User: How does a small helical binder cover a largely oily site while accommodating the charged and polar groups around it? The target is an SRPBCC family protein from Muribaculaceae.

Target: MTSYTSQPKEVDMPASAIYARISDFSKFEDLVAKLPEEVRSQLGEVKFTTDTIVIPHNMLGQITLRVSERVPDKRIALQAENAPVPMFMAINLEAKAPELTEVQTAIDVDIPAMLKPMIGPKIEPMLKQSVEKFGEMIANIVKI

Starting minibinder: DIIERILDRFEERQKKLIKKVDPNSPYAEIILLSLLIFGVIRHLIIIFGGPDLDEEDEEEILDEIDDFFDALEKALEKQ

Folding the sequences together gives this model.
Amino acid sequence: MTSYTSQPKEVDMPASAIYARISDFSKFEDLVAKLPEEVRSQLGEVKFTTDTIVIPHNMLGQITLRVSERVPDKRIALQAENAPVPMFMAINLEAKAPELTEVQTAIDVDIPAMLKPMIGPKIEPMLKQSVEKFGEMIANIVKI
Amino acid sequence: DIIERILDRFEERQKKLIKKVDPNSPYAEIILLSLLIFGVIRHLIIIFGGPDLDEEDEEEILDEIDDFFDALEKALEKQ
């Protein structure tokens, strides 16, 4: 299992507040239904359950992200079930002070050792770049 | 590089939008959710398609990003 992580990002919020905003998938479907139609149509037909996000997309087909771990106030991790190798995305939170949290994102992939020389060099730069930008996005939007 | 340009456009549009959002607004959570879902989808497109994306794919993805943010900005103006 190879892990790609973002730089930690400091956010001026309690870890519990950040965790509450990102971890309850059942609330997301209700909120999406309240969006103006113009915005909702751009998101597509995303579906939520307590533990899953199902994303239909023309280029990707259907992708299911399923919760693999919830550690309250510290971590949420999702497995991408349609990935060709085991692949996990996670948001990690570390409280540094009551109103200060470090946010770090991760992408974990389990590429078979026989395939690493072939596939690893192709995807590693993309994963490093993508996880860093994902971390920046999370840190920016949780403050809204 | 194609991936970098896509990610930079999303980040640029996101930062501009966030400056327009009143964090005390009752709509702030809906906007956060919209950005989170759209952002996850865009990152998944890059992760699954990235090595094989070409300039035509890039143009389409950039248009989708612009359309999303244009729609969201219009919705904010009506609040």

Model: It lays its second helix along the hydrophobic surface, flanked by the first and third. All structures and outcomes here come from computation rather than experiment. Swaps are always in the binder, and each variant is compared with the parent sequence, the best so far.

User: Ile45, in the second helix, rests on the target's His57 and Leu60. Does Ile45Val bind more or less avidly?

Model: About equally avidly, by prediction, so the parent stays. Valine reaches both partners, suggesting the extra carbon is dispensable.

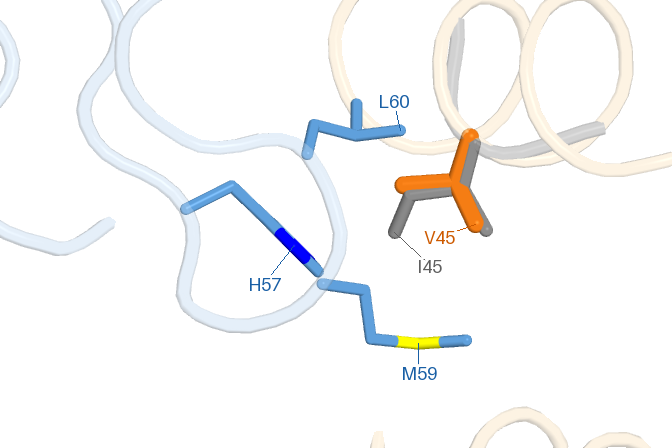
Ile45Val near the target's His57, Met59 and Leu60, with the old side chain gray, the new orange and the target's residues blue. Only one of the repeated predictions is pictured each time, with dashes for its possible hydrogen bonds; the text goes by what most predictions agree on, which may be fewer bonds.

User: Ser34, in the same helix, only grazes the target's Leu35, Val39 and Leu43. Would Ser34Ala outcompete the parent?

Model: Plausibly not; they are predicted to be evenly matched, and serine stays. Alanine settles against the target's Leu35, apparently too small a gain to matter.

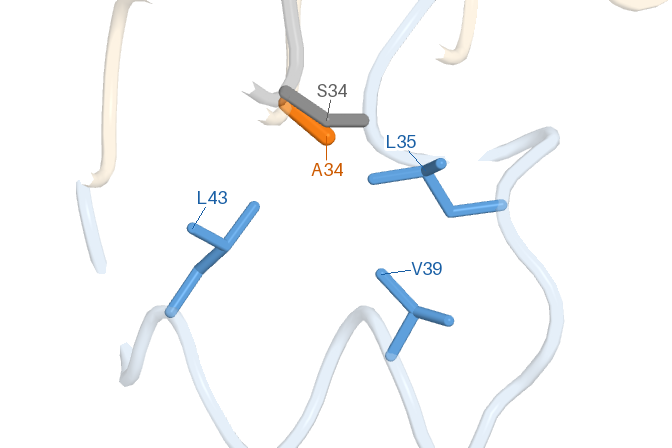
Ser34Ala beside the target's Leu35, Val39 and Leu43.

User: Gly49, late in that helix, has no steady partner. Does Gly49Leu make a weaker binder?

Model: No, a stronger one is predicted, and it becomes the parent. Leucine meets the target's Met59 and Leu60, probably burying greasy surface that glycine leaves uncovered. The binder's Asp57 also comes against Met59.

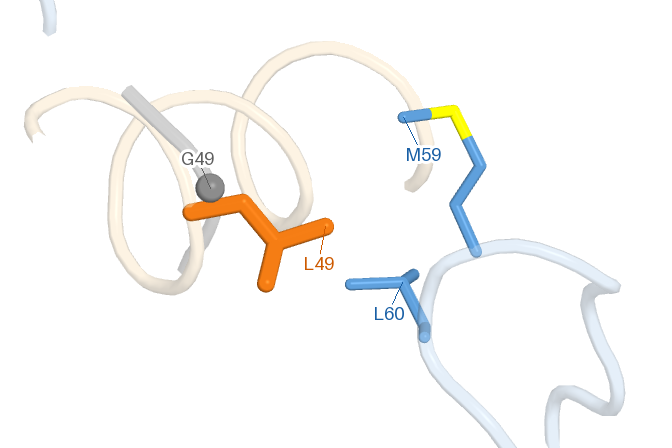
Gly49Leu with the target's Met59 and Leu60.

User: That Asp57, touching the target's Met59, sits in the third helix. Would Asp57Trp bind less well?

Model: Yes, far less well in the prediction, so it is dropped. Tryptophan still touches Met59, but the binder's Arg42 loses its hydrogen bond to the target's His57. The bulky ring may unsettle neighboring contacts.

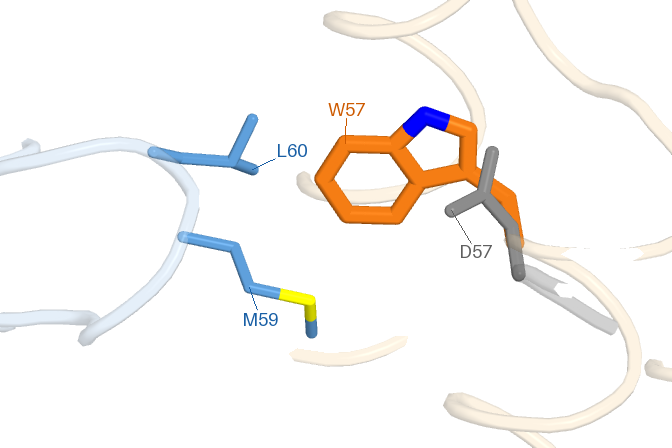
Asp57Trp near the target's Met59 and Leu60.

User: Back in the second helix, Ile31 brushes the target's Ile144. What does Ile31Leu do to the strength of the complex?

Model: It weakens the modelled complex, so isoleucine stays. Leucine instead skims the target's Leu35, while the binder's Ala28, Glu29 and Leu32 each lose a contact. The altered shape may shift this end of the helix.

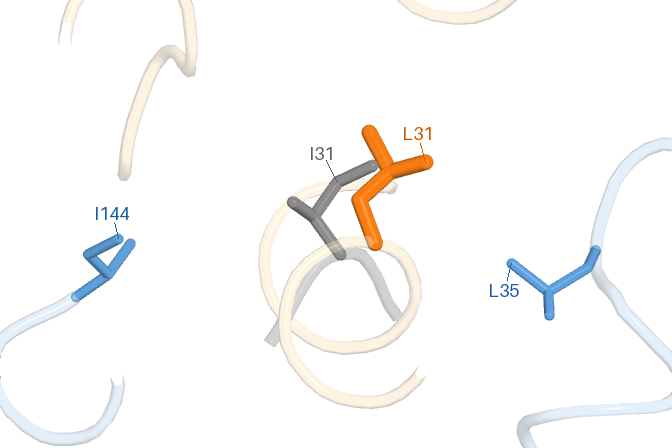
Ile31Leu with the target's Leu35 and Ile144.

User: Toward opposite ends of that helix, Ala28 touches the target's Ile144 and Ile46 its Met126. Does Ala28Glu with Ile46Thr bind more or less avidly?

Model: Much less avidly, by prediction, and neither is kept. Glutamate still meets Ile144, but threonine hardly reaches Met126. Both put polar groups against oily partners, so either could be responsible.

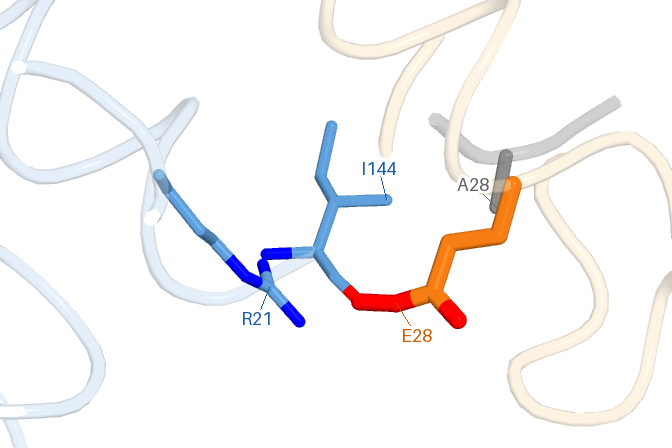
Ala28Glu near the target's Arg21 and Ile144.

User: Also in that helix, Leu32 contacts the target's Arg21, Ile141 and Val142. His43 lies against its Ser130, Lys133 and Phe134, hydrogen bonding to Ser130. Would Leu32Phe with His43Gln outcompete the parent?

Model: Yes, the predictions suggest it would, and both enter the parent sequence. Phenylalanine keeps leucine's partners and adds the target's Phe28. Glutamine retains Phe134 and a hydrogen bond to Ser130, gives up Lys133, and reaches the target's Met89 and Ile107. Fuller packing may explain the gain, though neither swap can be credited alone.

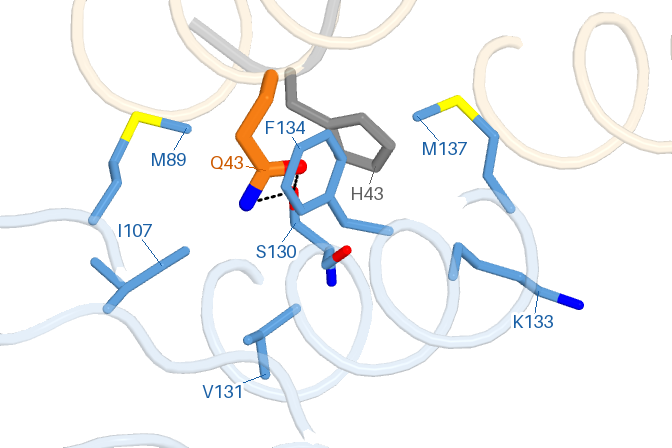
His43Gln among the target's Met89, Ile107, Ser130, Phe134 and neighbors.

User: Glu29, early in that helix, touches the target's Leu31, and Ile41, midway along, its Ile55 and His57. Does Glu29Met with Ile41Leu make a weaker binder?

Model: Yes, a far weaker one is predicted, so both are dropped. The partners are unchanged, so contacts don't explain it. The lost charge or the different branching could matter.

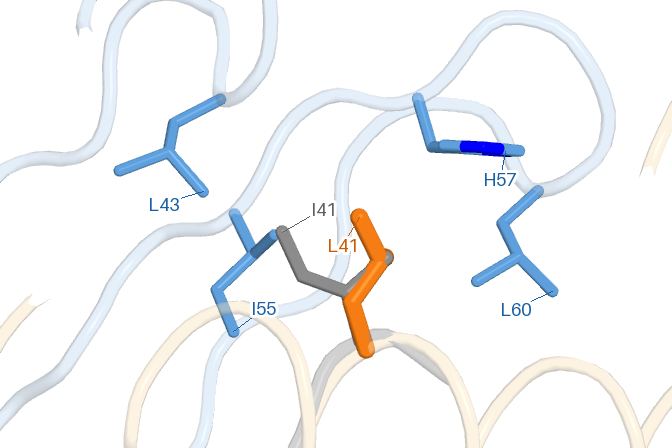
Ile41Leu near the target's Leu43, Ile55, His57 and Leu60.

User: The binder's Leu35, in the second helix, leans on the target's Ile141. Would Leu35Ala bind less well?

Model: Yes, less well in the model, and leucine stays. Alanine scarcely reaches the target's Met137 and Ile141, probably leaving hydrophobic surface poorly covered.

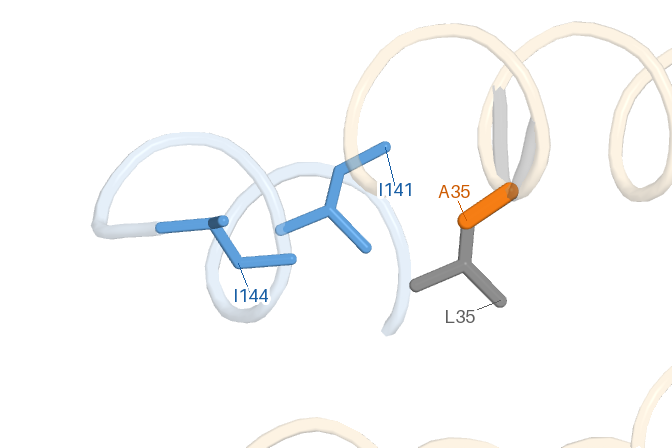
Leu35Ala beside the target's Ile141 and Ile144.

User: Nearby, Leu33 contacts the target's Phe28, Leu31 and Val32. What does Leu33Ala do to the complex's strength?

Model: Nothing notable is predicted, so the parent stands. Alanine loses Val32 but keeps the other two, which apparently suffices.

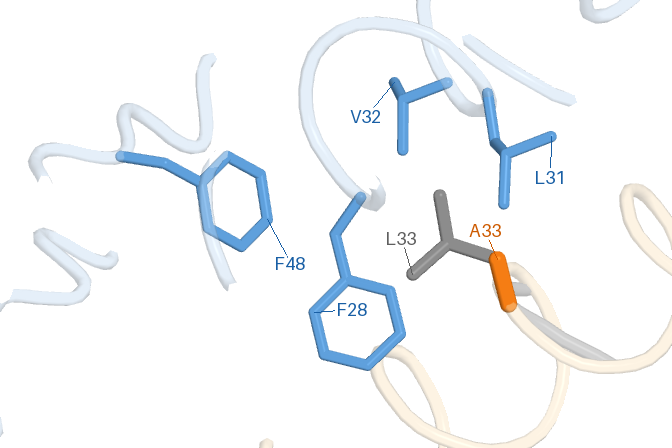
Leu33Ala with the target's Phe28, Leu31, Val32 and Phe48.

User: Phe38, mid-helix, rests on the target's Leu43. Does Phe38His bind more or less avidly?

Model: About equally avidly, as computed, and phenylalanine stays. Histidine only grazes Leu43, suggesting this contact contributes little.

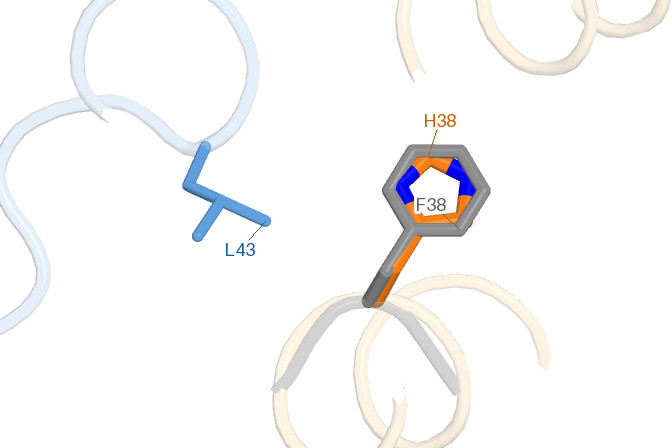
Phe38His beside the target's Leu43.

User: Return to Glu29, against the target's Leu31. Would Glu29Ile alone outcompete the parent?

Model: No, it is predicted to lose heavily and is dropped. No reliable pose emerges, so its contacts are unknown. Both hydrophobic replacements here occur in poor variants, suggesting that the acid matters.

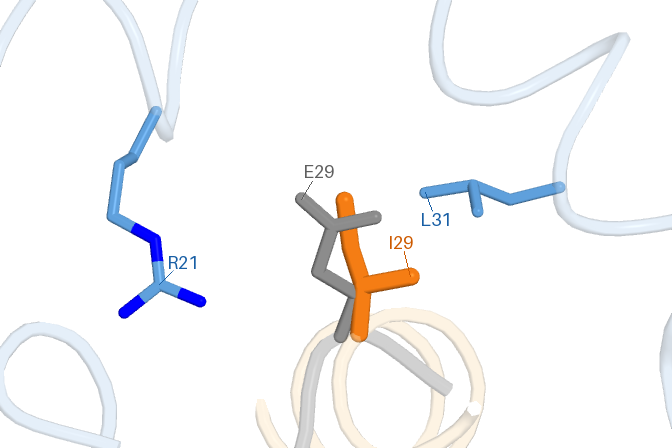
Glu29Ile laid onto the parent's pose, near the target's Arg21 and Leu31.

User: Besides Glu29 on the target's Leu31, the same helix sets Leu36 against its Phe28 and Ile141. Does Glu29Asp with Leu36Phe make a weaker binder?

Model: No, predicted binding is essentially unchanged, and neither is kept. Aspartate retains Leu31 and forms salt bridges with the target's Arg21 and Lys27, while phenylalanine adds its Ile138. This fits a preference for an acid at 29, although the swaps could offset each other.

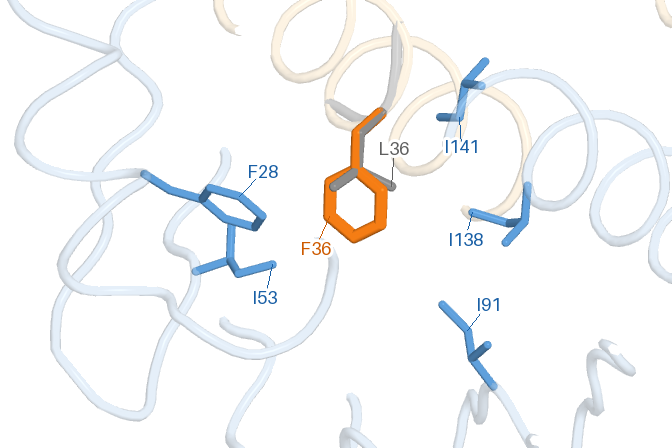
Leu36Phe among the target's Phe28, Ile53, Ile91, Ile138 and Ile141.

User: Ile41 still lies against the target's Ile55 and His57. Would Ile41Tyr bind less well?

Model: Yes, less well by prediction, so isoleucine stays. Tyrosine keeps both partners, but the binder's Ile45 loses the target's His57. With leucine here also appearing in a poor variant, isoleucine's particular shape may fit best.

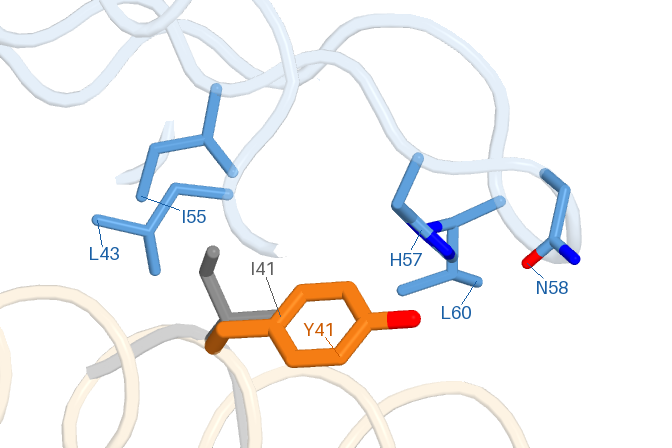
Ile41Tyr near the target's Leu43, Ile55, His57, Asn58 and Leu60.

User: Next door, Val40 touches the target's Phe134. What does Val40Leu do to the complex's strength?

Model: Nothing notable in the model, so valine stays. Leucine additionally reaches the target's Leu65, so there seems to be room but little reward for filling it.

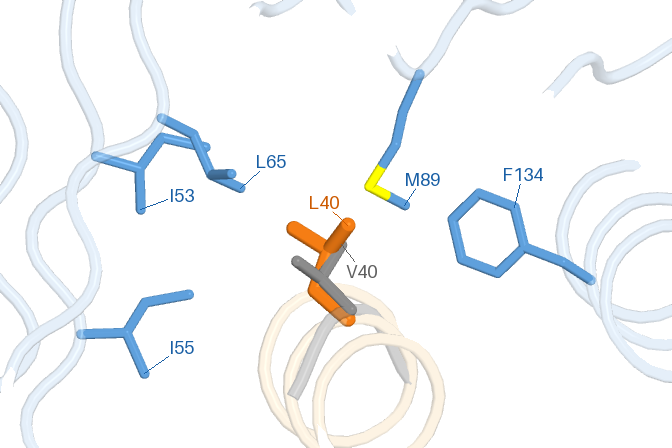
Val40Leu among the target's Ile53, Ile55, Leu65, Met89 and Phe134.

User: Ile30, early in the second helix, skims the target's Lys34, Leu35 and Pro36. Does Ile30Val bind more or less avidly?

Model: About equally avidly, by prediction, and the parent stands. Valine sits against the target's Leu35, and this peripheral position seems to accept either size.

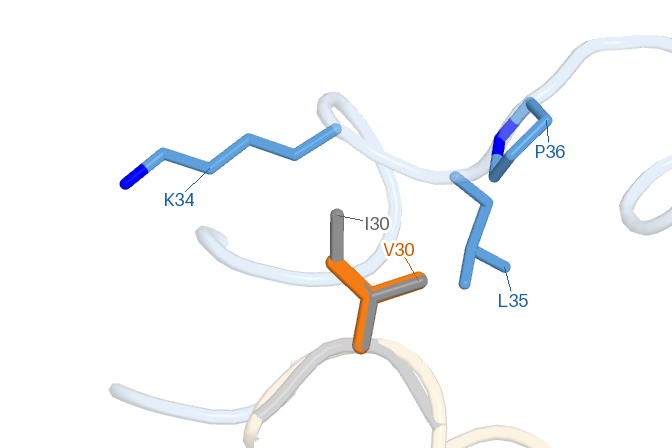
Ile30Val beside the target's Lys34, Leu35 and Pro36.

User: Which design is best overall?

Model: The one carrying Gly49Leu, Leu32Phe and His43Gln, predicted to bind far better than the start, with a confidently modelled interface.

Final sequence: DIIERILDRFEERQKKLIKKVDPNSPYAEIIFLSLLIFGVIRQLIIIFLGPDLDEEDEEEILDEIDDFFDALEKALEKQ

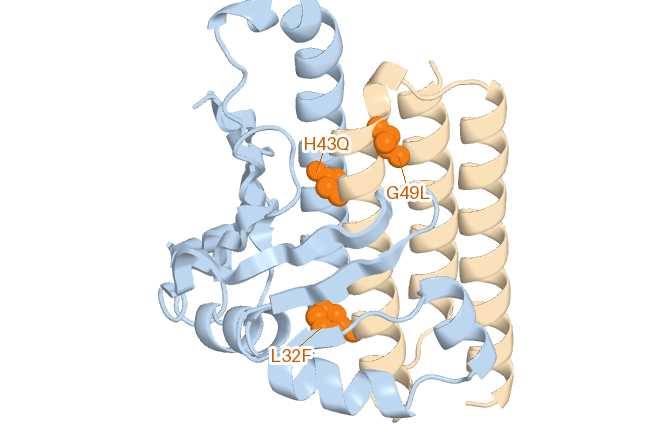
The final complex, target pale blue and binder pale orange, with the changed side chains as orange spheres.

User: What does this target want from a binder?

Model: The predictions favor a largely hydrophobic second helix, with leucine at 49 covering the target's Met59 and Leu60, leucine at 35 on its Ile141, and isoleucine at 41 on its Ile55 and His57. As a pair, they favor phenylalanine at 32, reaching the target's Phe28, and glutamine at 43, hydrogen bonding to its Ser130. An acid seems preferred at 29, near the target's Arg21.

Binder positions 30, 33, 34, 38, 40 and 45 tolerate the swaps tried. The predictions disfavor hydrophobic residues at 29, leucine at 31, alanine at 35, tyrosine at 41, tryptophan at 57, and glutamate at 28 combined with threonine at 46.